User: The target is serine/threonine protein phosphatase 1 from Alphaproteobacteria: MFAKLFRSRPSAQAEPSGSIPDGQRIYAIGDIHGRLDLLQDLLARIAADEAGRTAADTQLIFLGDLIDRGPESAQTVEFLRQLALERPKDRTRFLAGNHEEVFLSSLDGDEKTLRFFTKIGGRETILSYGFTEAEYDALDYPELSAELQERVPAEHRAFLADFEDMIIIGDYAFVHAGIRPGEALSRQQGKDLRWIRSEFIEHRGALEKIIVHGHTITEAVEMTAHRIGLDTGAYASGRLTAMGFESNRRWVIDTAD

The starting minibinder is: MELTAKERRKIIEKYLKENKGEPLSSILEKFQDFMIEEDYEVIYSFYLDNEFNKDFFLDMLKL

Predicted starting complex, target first:
């Protein structure tokens, strides 16, 4: 008789309860993966959303994975680099994704990492930097490595290399992938911040902060009391997702219509 | 009947957890018709957490 009541499933779906400091607003953006078309659409929607609100000290926080899989990776990097230059200093911030880590390591001449890069959607990034398909297919890895290092602008390398590992604002910590439960936020390692999956995603306990993350794809925004997942698989789904934060409120903006 | 990214990830992770001693080459062969490019990083993440080093994993991805 009481088996349904004892499962406690309904209460486990509570939204996180947290705030950011008064006068601030945040828009956090999930994994883009070279979908410049979706990014431009989303940013227009964010601008329209902000225009309807009381003035605030607004930050954009990109959760990483700007590149790979999608067709316009280099163009996405350049667009966001320019956006950050055009906006007030320190108000457009970027978390390093695992794809940026792999790309930067490949650009340092690590041939084994370049092989891995091509397996995780990096072919599309390489093509976006001006390689033809014929060139890509004909070059061996030492040749590809050398050509890629020549064709990627120094400004793009510097921009990506400055990405942050964690951003803490109010009750939230913003990271690419997640955090290792049981470790203090101050002791989190980069490998976990950019790569963690199951141990974080399946964690069921209080955390030091509410964790806002991308990396692990879900069909819609996924929330628990302790985390908010914003990777809605834009590369394949066409749904690029942002979340607005102000005071104790949150709202979703996405490209799905 | 197409599987979502979440569904594919869960299948892969379950198999890896249940078969920790299986060689990576055997796992990749078993999943070759199931995986798309985004699924390789799921396998990499699993080995990163289980003390296999990066160089070993990358050597097994020979083209």
């Amino acid at each position: 008789m009481f088996a349904k009541l004892f499962r406690s499933r309904p209460s486990a779906q509570a939204e996180p309860s947290g705030s950011i400091p008064d006068g601030q607003r945040i828009y956090a953006i999930g994994d883009i993966h070279g979908r410049l078309d979706l990014l431009q659409d989303l940013l227009a929607r964010i601008a329209a959303d902000e225009a309807g609100r009381t003035a605030a000290d607004t930050q954009l926080i990109f959760l990483g994975d700007l590149i790979d899989r999608g067709p316009e990776s280099a163009q996405t990097v350049e667009f966001l680099r320019q956006l950050a230059l055009e906006r007030p200093k320190d108000r457009t911030r970027f978390l390093a994704g695992n794809h940026e880590e792999v790309f930067l390591s490949s650009l340092d001449g690590d041939e084994k990492t370049l092989r891995f890069f091509t397996k995780i959607g990096g072919r599309e990034t390489i093509l976006s930097y001006g390689f033809t398909e014929a060139e890509y297919d004909a070059l061996d890895y030492p040749e590809l490595s050398a050509e890629l290092q020549e064709r990627v602008p120094a400004e793009h390398r510097a921009f990506l290399a400055d990405f942050e590992d964690m951003i803490i604002i109010g009750d939230y910590a913003f990271v690419h992938a997640g955090i290792r439960p049981g470790e203090a936020l101050s002791r989190q390692q980069g490998k976990d911040l950019r790569w963690i999956r199951s141990e974080f995603i399946e964690h069921r306990g209080a955390l030091e902060k509410i964790i806002v993350h991308g990396h692990t794809i879900t069909e819609a925004v996924e929330m628990t009391a302790h985390r908010i997942g914003l990777d809605t698989g834009a590369y394949a789904s066409g749904r690029l997702t942002a979340m607005g934060f102000e005071s104790n409120r949150r709202w979703v903006i996405d490209t799905a219509d | 009947m197409e599987l979502t990214a979440k569904e594919r990830r869960k299948i892969i992770e379950k198999y890896l957890k249940e078969n920790k001693g299986e060689p990576l080459s055997s796992i990749l062969e078993k999943f070759q018709d199931f995986m798309i490019e985004e699924d390789y990083e799921v396998i990499y993440s699993f080995y990163l957490d289980n003390e296999f080093n990066k160089d070993f994993f990358l050597d097994m991805l020979k083209l």

How does it sit on the target?

Advisor: Binder helix 3 supplies E41, which forms salt bridges with target R69 and R197, and Y44, which lies against target F116 and W195. Helix 4 meets target K112 and F116, while helix 1 reaches target T216 and I217. All structures and outcomes here are computed predictions, assessed at the interface rather than measured.

User: Binder S45 hydrogen-bonds to the backbone of target W195 and rests against R197. What does S45P do?

Advisor: Predicted affinity falls sharply, and the variant has no reliable placement on the target. Proline removes the hydroxyl and a backbone NH, so it probably both loses the hydrogen bond and distorts helix 3. The starting design remains the current lead.

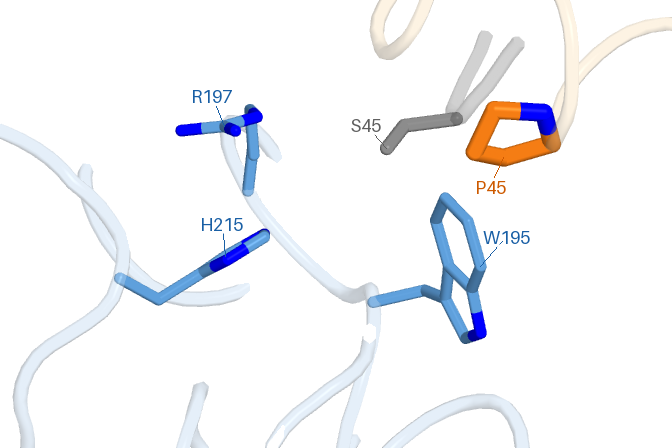
S45P is shown with target W195, R197 and H215, with the old side chain gray, the new one orange and target residues blue. In every panel, a dashed line is a polar contact in that particular model; some don't hold up in repeat predictions, and the text doesn't count them.

User: What about A5R, where the helix 1 alanine touches target I217?

Advisor: The modelled interaction gets stronger, making this the current lead. R5 still touches I217, but the binder shifts: its R9 moves from target T216 to R197 and S198, its Y40 meets target K119, and contacts with target E219 and E222 disappear. The gain may come from this repositioning more than from the added charge.

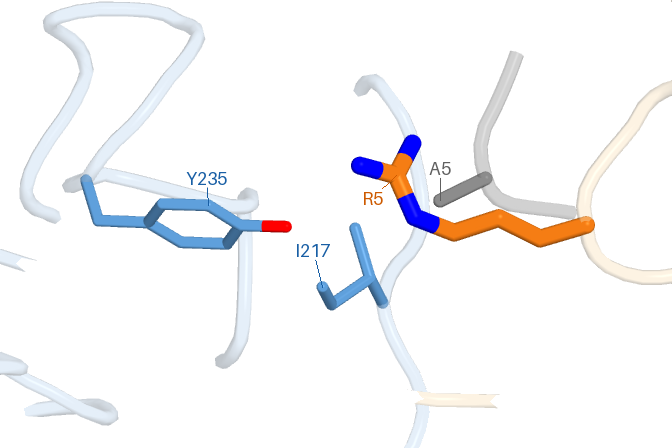
A5R is shown with target I217 and Y235.

User: In helix 4, F57 now lies against target K112. How does F57L fare?

Advisor: It scores below the current lead and is dropped. L57 makes no consistent contact with the target, and binder E41 loses touch with target W195. Leucine may lack the reach of the aromatic ring.

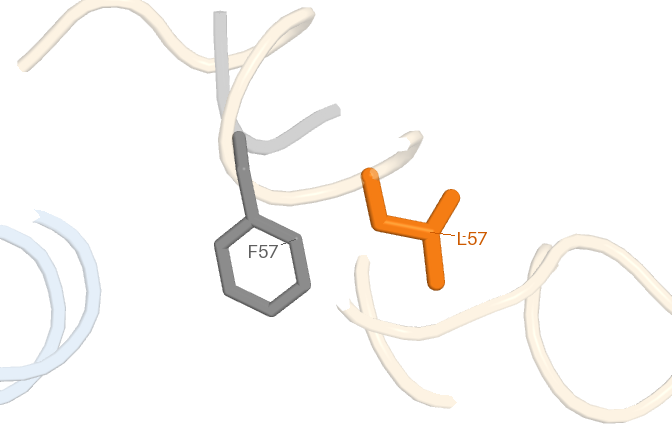
F57L is shown with the old binder laid onto the new pose and no target residue near enough to draw.

User: E37 in helix 3 pairs with target R69 and touches I120. What happens with E37P?

Advisor: Predicted affinity is lower, so the current lead stands. Proline keeps the I120 contact but cannot form the salt bridge, a plausible source of the loss. Helix 4 also rearranges its contacts with target K112 and F116.

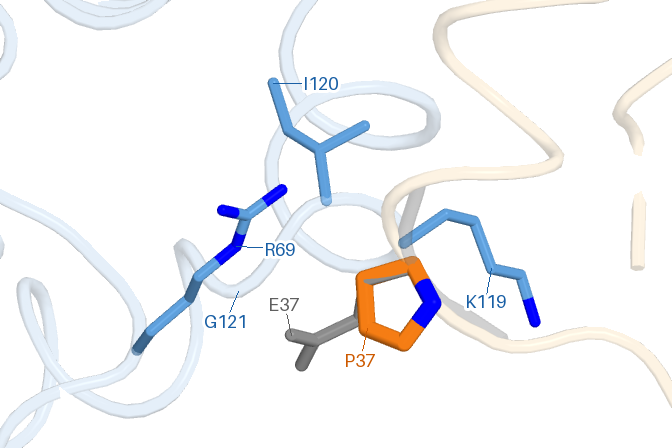
E37P is shown among target R69, K119, I120 and G121.

User: Suppose R9W, E41R and L61S come together. Binder R9 contacts target R197 and S198, E41 bonds to target R69, R197, N98 and H99, and loop residue L61 meets target K112 and R115.

Advisor: The modelled interaction gets much weaker, with no dependable bound arrangement, and the swaps are discarded. Reversing a charge between two target arginines is a likely cause, although this variant cannot separate the three effects.

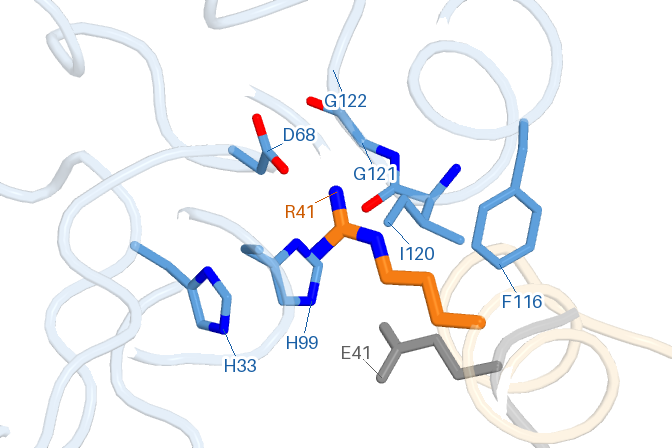
E41R is overlaid on the earlier pose near target H33, D68, H99, F116 and I120.

User: How about E37P with the loop swaps D49N and L63D? Binder E37 contacts target R69 and I120, D49 pairs with target R180 and K191 near acidic D192 and E199, and L63 touches target K119.

Advisor: Predicted affinity rises, and all three swaps enter the current lead. P37 rests on target I120, N49 hydrogen-bonds to target K191, and D63 touches target Y141. Neutral asparagine may relieve repulsion from the nearby acids. Since E37P alone is unfavorable, the benefit probably involves one or both loop swaps, but neither is isolated.

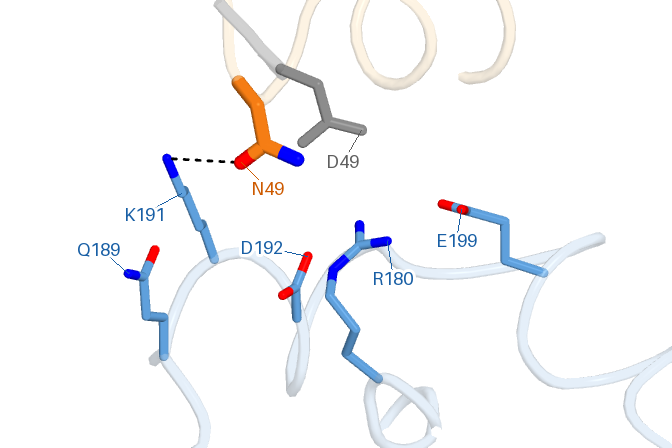
D49N is shown with target R180, K191, D192 and E199.

User: Binder E38 in helix 3 pairs with target R197, D59 in helix 4 pairs with target K112, and L61 now touches target F116. What do E38D, D59W and L61K do together?

Advisor: This variant scores far below the current lead, cannot be placed with confidence, and is set aside. A shorter acid, a bulky ring and a charge beside F116 could each contribute.

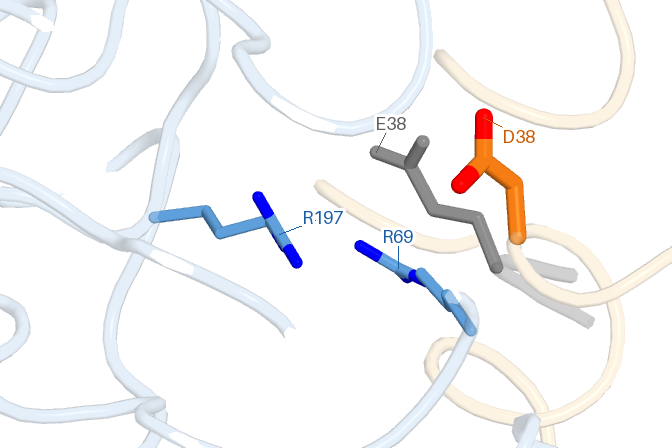
E38D is shown beside target R69 and R197.

User: And R9T, E41Q and L61Y? The old binder residues contact, respectively, target R197 and S198, the polar site around target R69 and R197, and target F116.

Advisor: Predicted affinity falls steeply and no convincing complex emerges, so none is kept. Glutamine can hydrogen-bond but lacks the charge for salt bridges. That may matter here, though the other swaps could share the blame.

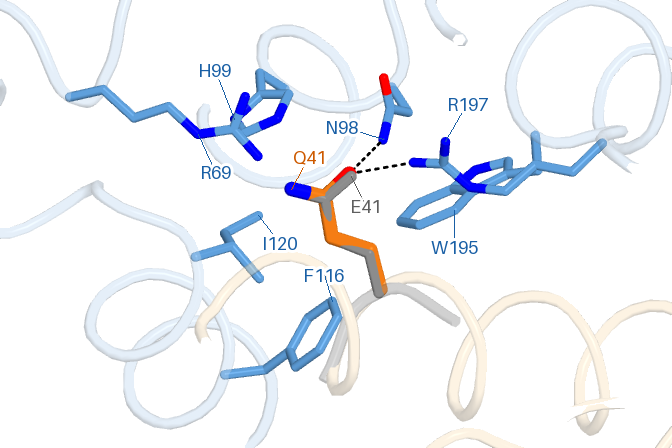
E41Q is shown with target R69, N98, H99 and R197.

User: Binder P37 sits against target I120. What does P37R give?

Advisor: A much weaker modelled interaction, with the binder's position left uncertain. Arginine would bring positive charge near target R69 and K119, which may explain why glutamate and proline are accommodated more readily. P37 stays.

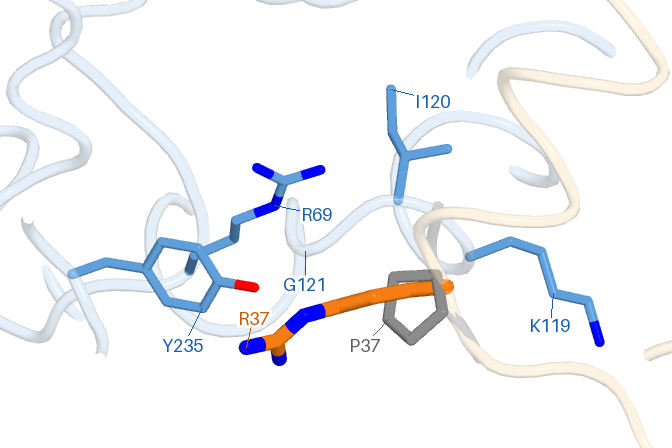
P37R is shown with target R69, K119, I120 and Y235.

User: What about D59E, given that binder D59 lies against target K112 and forms a salt bridge with it?

Advisor: Predicted affinity is essentially unchanged, and the current lead keeps D59. Glutamate makes the same contacts, so its extra methylene seems to fit without adding anything.

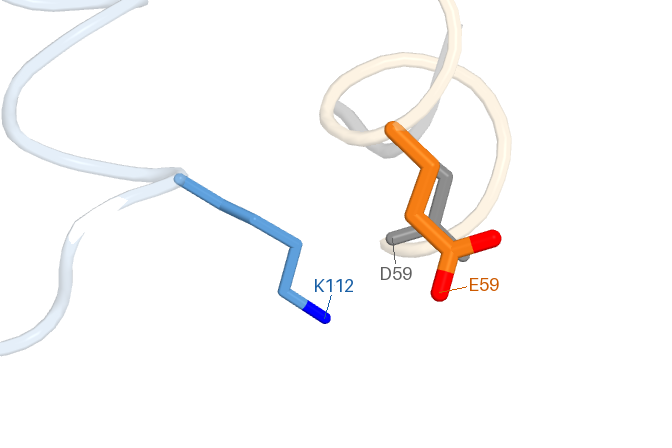
D59E is shown beside target K112.

User: Binder E13 in helix 1 hydrogen-bonds to target S198, S45 touches target W195, and N49 hydrogen-bonds to target K191. How do E13N, S45W and N49D fare together?

Advisor: They score far below the current lead, yield no trustworthy pose, and are not carried forward. Added bulk at position 45, an acid restored near target D192 and E199, or shorter reach at position 13 might each be responsible.

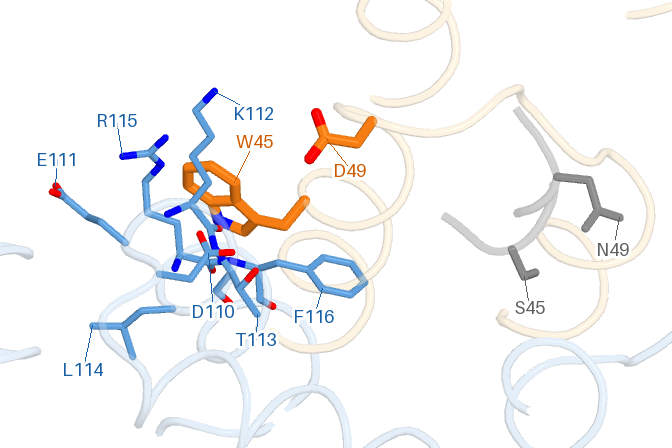
S45W and N49D are overlaid on the earlier pose, with target residues D110 through F116.

User: What does D59W do alone, replacing the binder aspartate that pairs with target K112?

Advisor: Predicted affinity is far lower, so D59 stays. Tryptophan finds no stable partner, and the binder's tail loses its contacts with target K119 and Y141. A large aromatic group seems ill suited to this polar spot, and could be enough to explain the earlier result with E38D and L61K.

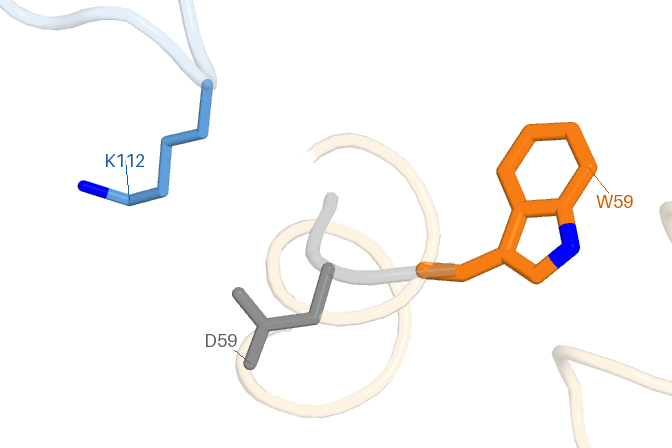
D59W is shown with target K112.

User: Binder Y44 lies against target F116 and W195. What follows from Y44F?

Advisor: The modelled interaction gets much weaker, and tyrosine is retained. Phenylalanine touches the same two residues, and binder E41 even adds packing against target H99. The missing hydroxyl appears to matter, but the contacts do not explain why.

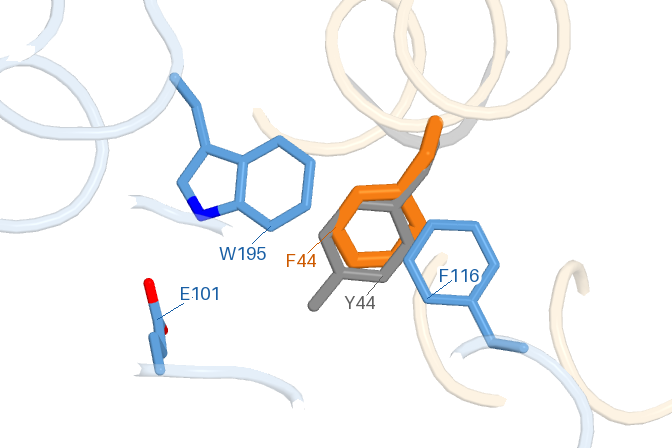
Y44F is shown with target E101, F116 and W195.

User: And E41R by itself? The binder glutamate bridges target R69 and R197, hydrogen-bonds to N98 and H99, and touches I120 and W195.

Advisor: Predicted affinity falls a long way, with no credible docking, and the swap is rejected. A longer, positive side chain is probably repelled by both target arginines. This alone could account for the earlier result with R9W and L61S.

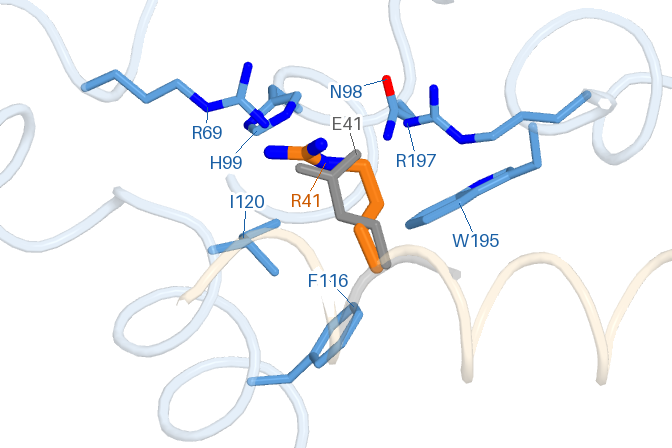
E41R is overlaid on the earlier pose among target R69, N98, H99 and R197.

User: Starting from those same contacts, what does E41D do?

Advisor: It scores far below the current lead, so E41 remains. Aspartate keeps the salt bridges and hydrogen bonds but no longer touches target I120 or W195. Binder N49 switches from target K191 to R180, and binder K62 loses its backbone hydrogen bond to target K119. The site apparently needs glutamate's length as well as its charge.

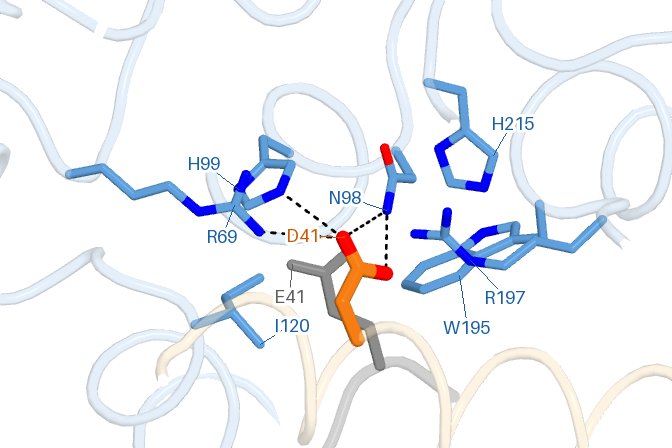
E41D is shown with target R69, N98, H99, I120, W195 and R197.

User: How does S45W fare alone, where the binder serine touches target W195?

Advisor: Predicted affinity is lower, and serine stays. Tryptophan spreads across target K191, D192, W195, I196 and E199 and hydrogen-bonds to E199, while binder D63 loses target Y141. Covering charged groups with a large ring may cost more than the added contact returns.

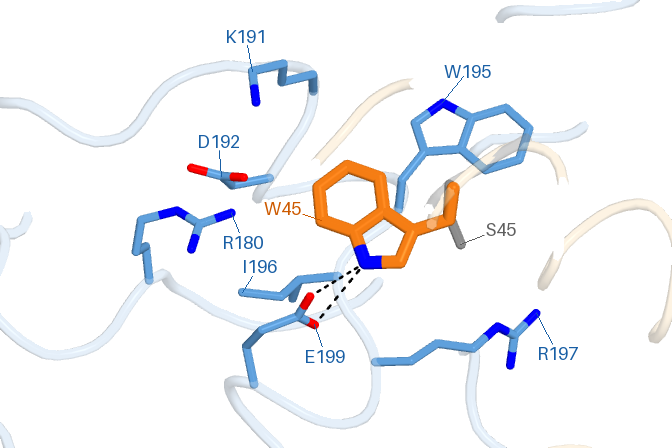
S45W is shown with target K191, D192, W195, I196 and E199.

User: What happens with D59R, at the binder's salt bridge to target K112?

Advisor: The variant scores about level with the current lead, which stays as it is. R59 still lies against K112, and binder D55 takes over the salt bridge. That compensation may be why the charge reversal is tolerated.

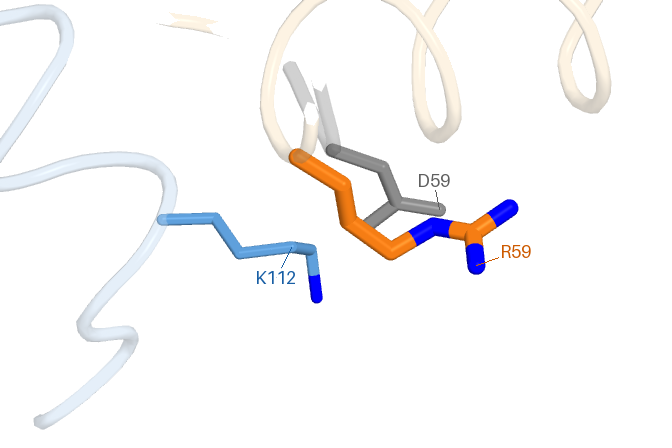
D59R is shown next to target K112.

User: Binder R5 touches target I217. What does R5P do?

Advisor: Predicted affinity rises, and this becomes the current lead. P5 keeps the I217 contact, binder E38 gains a salt bridge to target R69, and binder E41 packs against target H99, though some contacts with target W195, F116 and Y141 go. Proline often suits the start of a helix and may steady helix 1, but the mixed contact changes leave the cause open.

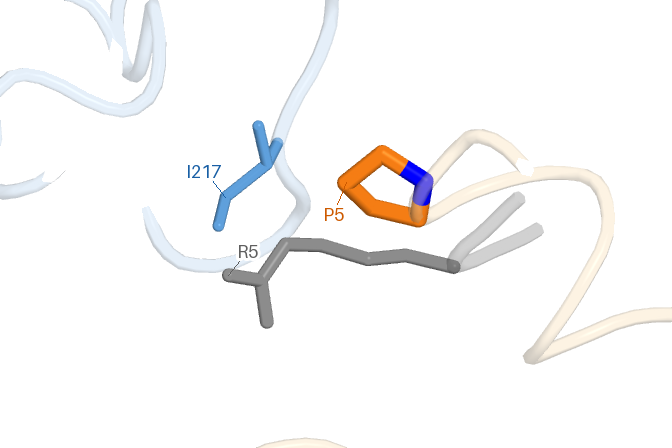
R5P is shown beside target I217.

User: Which design comes out best overall?

Advisor: The one carrying A5P, E37P, D49N and L63D, whose predicted affinity is far higher than the start's and whose interface is confidently modelled: MELTPKERRKIIEKYLKENKGEPLSSILEKFQDFMIPEDYEVIYSFYLNNEFNKDFFLDMLKD

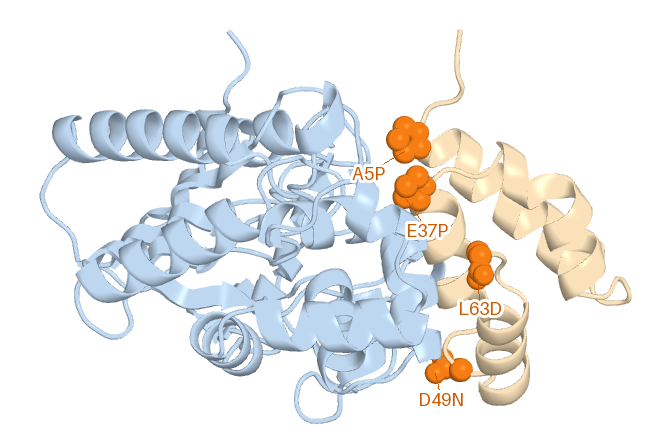
The final complex is shown with the target pale blue, the binder pale orange and side chains that differ from the start as orange spheres.

User: What does this target want from a binder?

Advisor: The predictions favor an interface centered on helix 3. They call for glutamate at binder position 41 to reach target R69, R197, N98 and H99, tyrosine at 44 against target F116 and W195, and a small serine at 45 beside W195. Binder E38 adds salt bridges to the same arginines, while L58 and L61 cover target F116, although none of these three is tested alone.

Around that center, they favor proline at binder position 5, phenylalanine over leucine at 57, and a charged residue of either sign over tryptophan at 59. P37, N49 and D63 are supported only as a set, meeting target I120, K191 and R115 respectively in the final model.

They argue against arginine at binder positions 37 and 41, a shorter acid at 41, removing the hydroxyl at 44, and proline or tryptophan at 45. Matching charge and adding contacts appear to help only when the side chain also fits its site.